Q: The target is dihydroorotate dehydrogenase from Devosia, possibly just one domain of it: MATPEFIYKVASREIYEASLAAGHFVGQPIDLKDGYIHFSSAPQLGETIRLYFAGLSDQVLFQVPTAPLGETLRWEASRGGDLFPHLFATLPMAAVSNMARLDVPADGVATLPDWVK

The starting design is a 63-residue minibinder: SKLERLERLLKVFQYLHRKVNEFVKEADEEGDKFMLGRYKFYRGMIEAAIKRLKEAIEEEKRQ

Predicted structure:
């Protein structure tokens, strides 16, 4: 399997809604700090949520197709050798193909929408 | 209300603006020209979003 068809981001609802109003998502503070927007593939999403979003309510999970992102999307190795999708641009909100509200339980095990594949 | 929602959203971008200004200062002090350039780019996008939201708020007040 080459490049996954979709990538996924969890963001606070407030930042997501502000991004809709502005037309672009610039990232959450960690994305700004690192200089690119962190995304996850579908297989990576569960661990990302457990590690970084446990116990956080009022989040949004959103889906972005990879093909239109072109060269601004790079798959970079992290510790352990796995490739993670990093977007070296702001994201036009028109690119979002699905979204759902997400409340993450304290144990970090969230129920994900059926369209996360 | 719509006005209250727009004001909340403005505060979100104002928060991001404060964060990116911290990063600009850090990169400048460390001499990290690459990250400084990236932070300044993000700051410009955030400032543009703030401007648009402020315009939307003023328009809503005239309703």
């Amino acid at each position: 399997m080459a490049t996954p068809e979709f990538i996924y981001k969890v963001a606070s609802r407030e930042i997501y809604e502000a991004s809709l109003a502005a037309g672009h998502f610039v990232g959450q503070p960690i994305d700004l700090k690192d200089g690119y927007i962190h995304f996850s593939s579908a297989p990576q999403l569960g661990e990302t949520i457990r590690l970084y979003f446990a116990g956080l309510s009022d989040q949004v999970l959103f889906q972005v197709p990879t093909a239109p992102l072109g060269e601004t999307l790079r798959w970079e190795a992290s510790r352990g050798g796995d490739l993670f999708p990093h977007l070296f641009a702001t994201l036009p909100m028109a690119a979002v193909s699905n979204m759902a509200r997400l409340d993450v339980p304290a144990d970090g095990v969230a129920t994900l929408p059926d369209w996360v594949k | 209300s719509k006005l209250e929602r727009l004001e909340r959203l403005l505060k979100v971008f104002q928060y991001l603006h404060r964060k990116v200004n911290e990063f600009v200062k850090e990169a400048d002090e460390e001499g990290d020209k690459f990250m400084l350039g990236r932070y300044k780019f993000y700051r410009g996008m955030i400032e543009a979003a703030i401007k648009r939201l402020k315009e939307a708020i003023e328009e809503e007040k005239r309703q």

Where do they meet?

A: Two binder helices lie against the target. The first runs along the target's helical residues E14, I15, A18, S19 and A22, then P29, L32 and K33. The second reaches loop residues, including the target's H24, V26, G35, F88 and T90. All structures and outcomes here come from a structural model, so they are plausible predictions that no measurement has verified.

Q: What does F41L, in the binder's second helix, do?

A: Computed binding goes down. F41 only grazes the target's T90, and the leucine variant cannot be placed reliably, so the contacts leave the loss unexplained. The starting design remains the baseline.

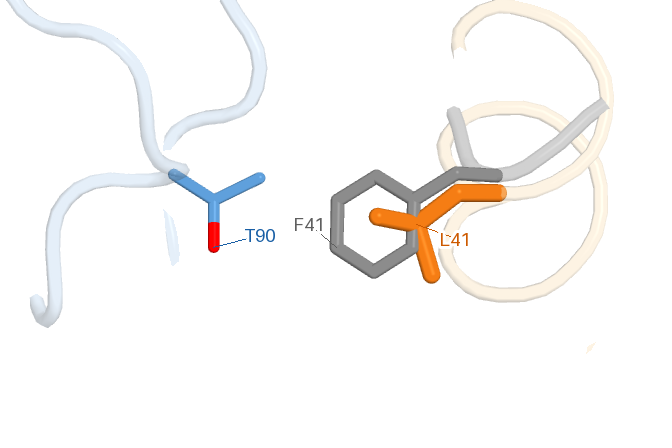
F41L beside the target's T90, with the old side chain gray, the new one orange and target residues blue. Throughout, dashed lines are the polar contacts of just the one model drawn; the description keeps to bonds found in a majority of the models.

Q: And L53F, farther along that helix?

A: Predicted affinity rises sharply. Leucine hardly reaches the target's A21, whereas phenylalanine rests against both A21 and A22. Their small methyl side chains probably offer a shallow nonpolar surface that a broad ring covers well. This variant becomes the baseline.

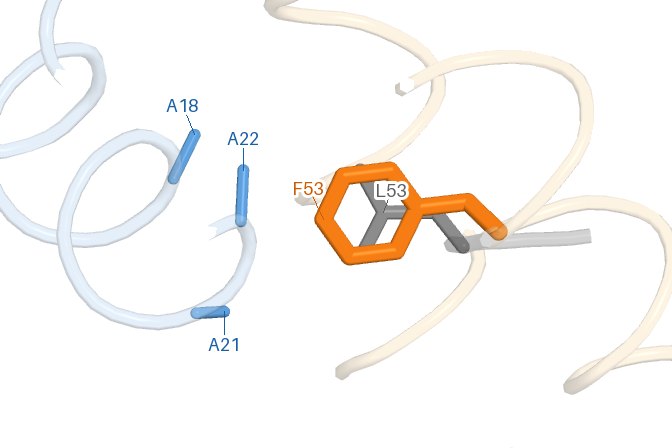
L53F with the target's A18, A21 and A22.

Q: What about E26Y, in the first helix?

A: It ranks about the same, so the baseline stays. The glutamate forms a salt bridge with the target's K33, while tyrosine finds no lasting partner. That charge pair apparently contributes little.

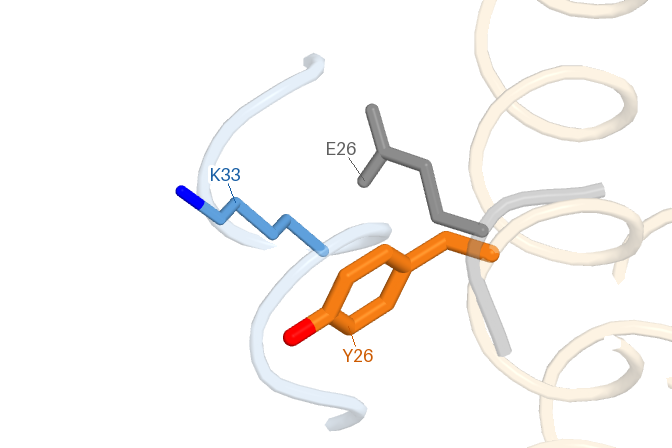
E26Y with the target's K33.

Q: How does R8N, early in the same helix, fare?

A: Computed binding is essentially unchanged. Neither the baseline's arginine nor the asparagine holds a steady contact with the target, which fits an indifferent position. R8 is retained.

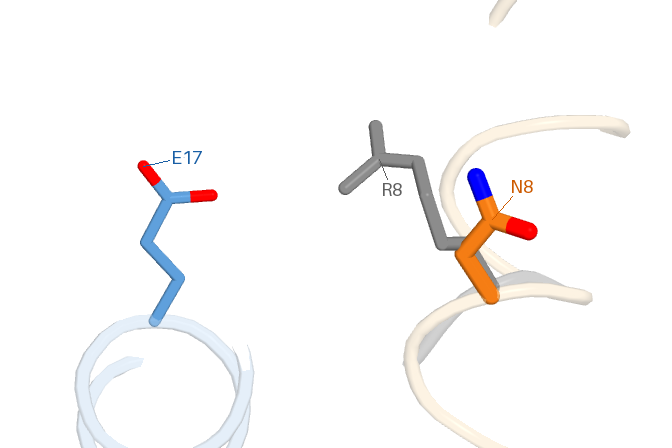
R8N with the target's E17.

Q: What happens with I46S, in the second helix?

A: The variant is predicted to bind far more weakly and is dropped. Isoleucine sits against the target's V26, a pairing of branched hydrocarbons. Serine loses that contact, probably because it is too short and polar for the patch.

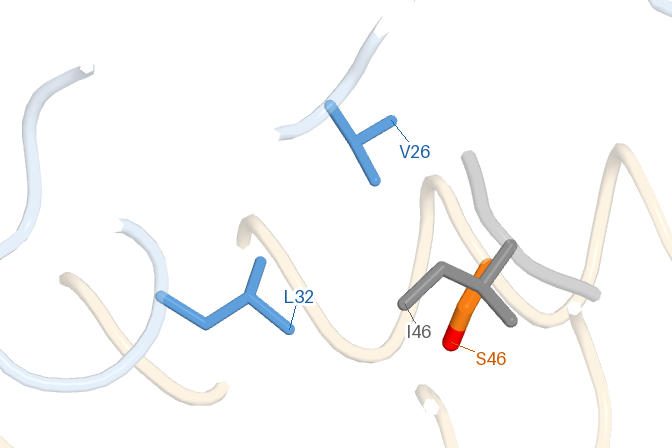
I46S with the target's V26 and L32.

Q: And L16Y, midway along the first helix?

A: It ranks far worse, so L16 stays. Leucine nestles against the target's nonpolar P29 and L32. Tyrosine may be too bulky there, but the variant has no dependable bound arrangement to confirm that.

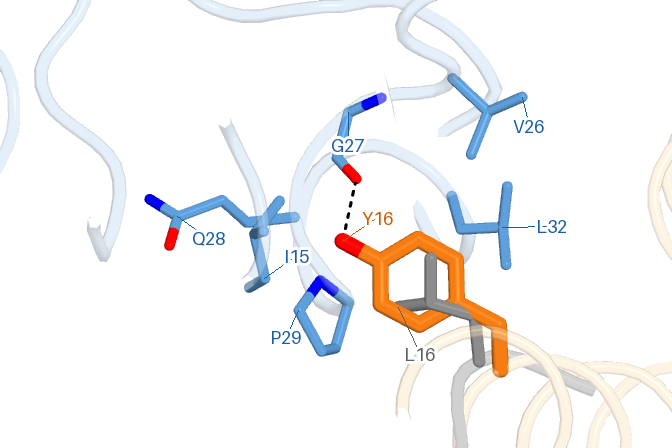
L16Y with target residues including V26, P29 and L32.

Q: What does the neighbouring replacement, Y15M, do?

A: Predicted affinity holds about level. Tyrosine leans on the target's P29, and methionine meets the target's I15 instead. One nonpolar contact seems to compensate for the other, and the baseline keeps Y15.

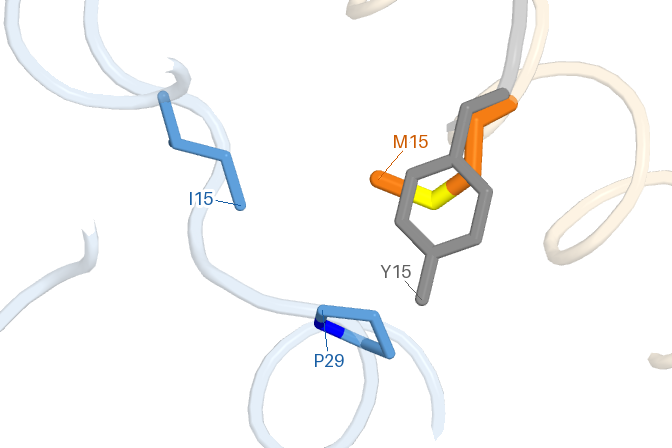
Y15M with the target's I15 and P29.

Q: How about M35L, near the start of the second helix?

A: It is predicted to impair binding and is set aside. Methionine brushes the target's K33, D34 and G35, while leucine brushes only K33 and D34. An unbranched, flexible chain may follow this surface better, though such faint contacts are thin evidence.

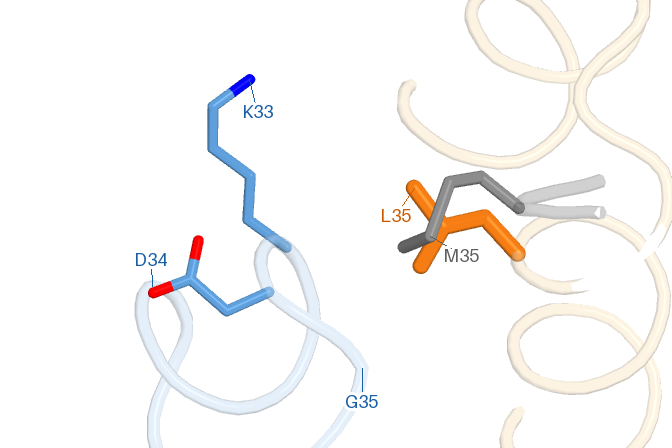
M35L with the target's K33, D34 and G35.

Q: What comes of L9A, in the first helix?

A: Computed binding goes up. Leucine lies against the target's E17 and A18, and alanine keeps only A18. The gain may come from removing a greasy group from beside a charged glutamate, which prefers water. L9A joins L53F in the baseline.

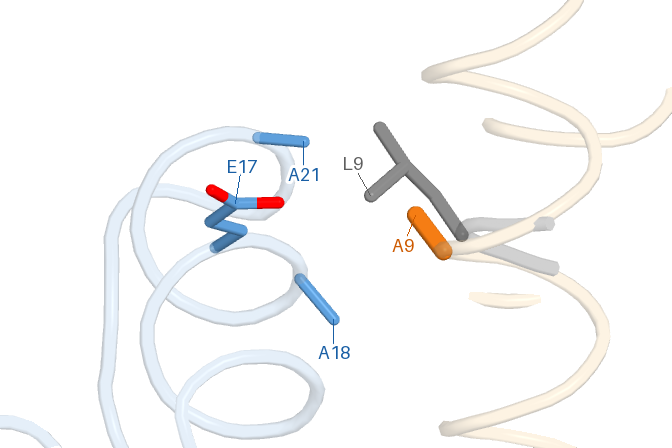
L9A with the target's E17, A18 and A21.

Q: And F13L, one turn along?

A: Predicted affinity falls steeply, so F13 stays. The ring covers the target's A18 and A22, whereas leucine makes no persistent contact. Both are hydrophobic, which suggests that reach and shape matter over these small alanines.

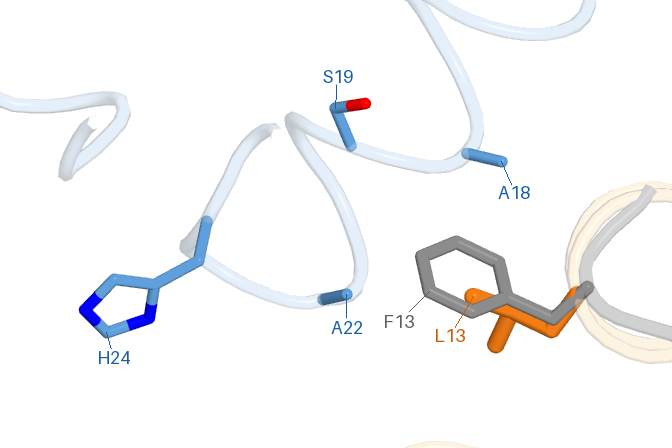
F13L with the target's A18, S19, A22 and H24.

Q: What about V12L, next door?

A: That variant ranks far worse and is discarded. Valine fits against the target's E14, I15 and A18. Leucine loses A18, and the binder's K19 also comes off the target's P29. The longer side chain may nudge the helix out of place, with effects two turns away.

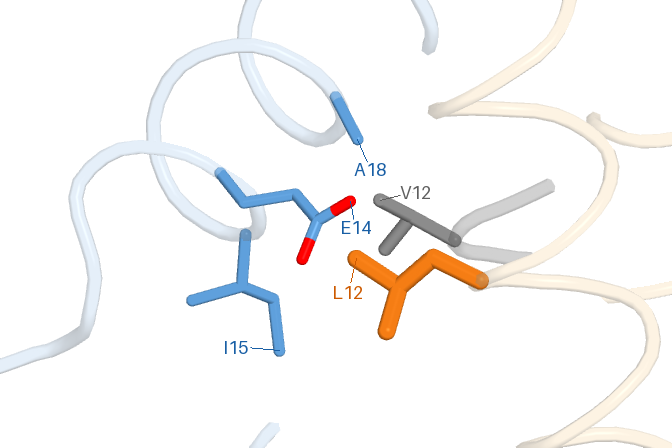
V12L with the target's E14, I15 and A18.

Q: Back in the second helix, how does I46Y do?

A: Computed binding goes down a long way, and I46 remains. In place of isoleucine's contact with the target's V26, there is no trustworthy placement to inspect. Taken with serine, this suggests a need for a medium-sized nonpolar side chain.

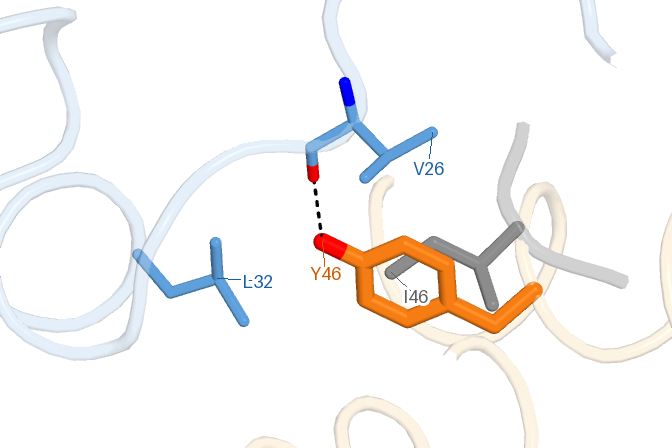
I46Y with the target's V26 and L32.

Q: What does L16Y do now that the baseline carries L9A?

A: It is predicted to bind more weakly, so leucine stays again. Tyrosine keeps the target's P29, gives up L32, and reaches V26 and G27, hydrogen bonding to the G27 backbone. Meanwhile the binder's V12, K19 and I46 lose the target's I15, P29 and V26, respectively. The new hydrogen bond apparently cannot repay the disturbed packing.

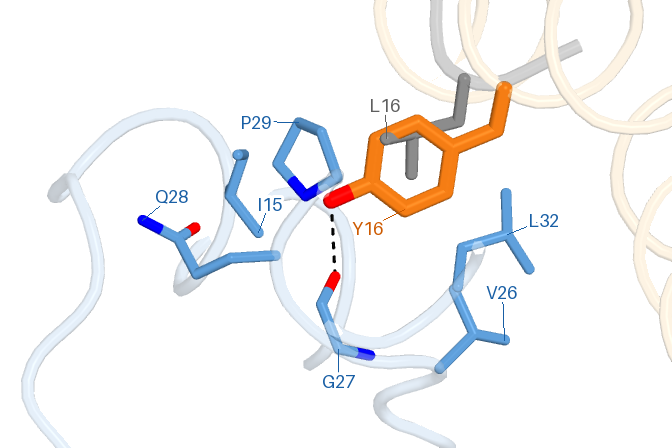
L16Y with target residues including V26, G27, P29 and L32.

Q: And F23W, later in the first helix?

A: Predicted affinity falls, and the replacement is not kept. Tryptophan preserves phenylalanine's contacts with the target's L32 and K33 and adds P29. However, the binder's K19 loses that proline, and its I46 separates from the target's V26. The larger ring may gain its contact at the expense of the wider fit.

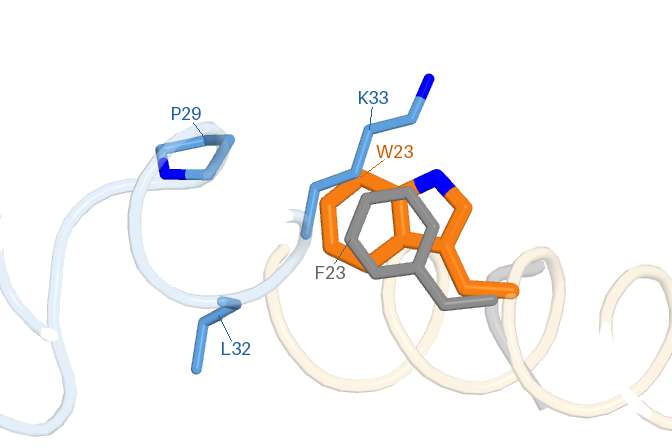
F23W with the target's P29, L32 and K33.

Q: How does F23L compare with the baseline?

A: It ranks roughly level. Leucine still meets the target's L32 and K33, so an aromatic ring seems optional. The binder's K19 loses the target's P29, and its E26 loses the salt bridge to K33, without evident cost. Losing the K19 contact is therefore unlikely to explain the earlier declines alone. F23 stays.

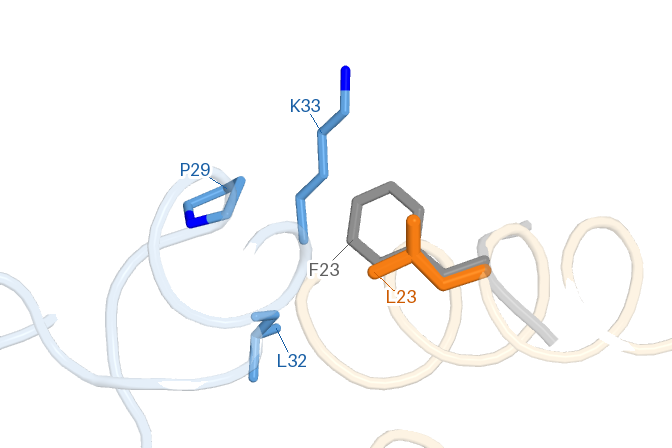
F23L with the target's P29, L32 and K33.

Q: What happens with M45A, in the second helix?

A: It is predicted to improve binding and enters the baseline. Methionine presses on the target's H24 and T90, while alanine only skims those and V26. Elsewhere, the binder's F13 gains the target's S19 and V26, and its M35 settles against D34. The binder's E26 loses its salt bridge with K33, and its Y42 loses a hydrogen bond to the target's G35 backbone. Less bulk plausibly lets the surrounding side chains seat better.

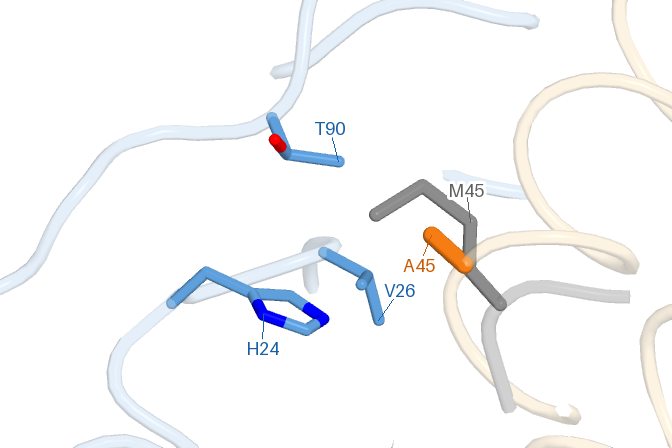
M45A with the target's H24, V26 and T90.

Q: And Y42F, one turn earlier?

A: Computed binding hardly moves, so Y42 stays. Both rings contact the target's V26, L32, G35, Y36, I37 and T90. Phenylalanine gives up packing against A89 and the hydrogen bonds to the target's L87 and A89 backbone. Those bonds may do little more than offset the cost of taking tyrosine's hydroxyl out of water.

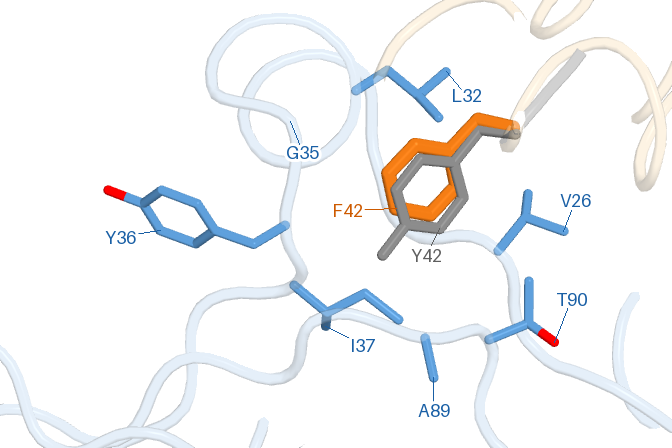
Y42F with the target's V26, L32, G35, Y36, I37, A89 and T90.

Q: Which design ranks best overall?

A: The one carrying L9A, M45A and L53F, which ranks far better than the start and has a confidently predicted interface: SKLERLERALKVFQYLHRKVNEFVKEADEEGDKFMLGRYKFYRGAIEAAIKRFKEAIEEEKRQ

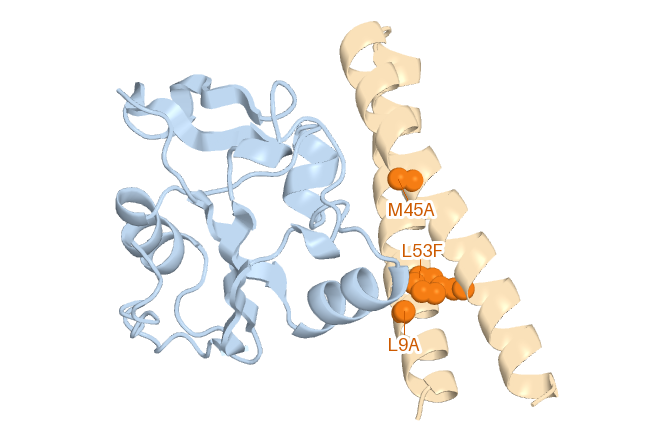
The whole final complex, with the target pale blue, the binder pale orange and side chains that differ from the start as orange spheres.

Q: What does this target want from a binder?

A: The predictions favor nonpolar side chains sized to each site. On the binder, that means phenylalanine at 13 and 53 over the target's helical alanines, compact valine at 12, leucine at 16 against the target's P29 and L32, and isoleucine at 46 against its V26. Alanine is preferred to the longer residues at 9 and 45, and M35 and F41 both outrank leucine, for less clear reasons.

The binder's ring at 42 contacts the target's loops broadly, but its hydroxyl appears dispensable. Its R38, Y39 and R52 hydrogen bond to the target's backbone, though no variant tests their worth. Positions 8, 15 and 26 tolerate the replacements tried, and 23 accepts leucine.

The predictions argue against extra bulk at binder positions 12, 16 and 23, leucine at 13, and serine or tyrosine at 46. They also disfavor adding a local contact when it costs the fit of the surrounding interface.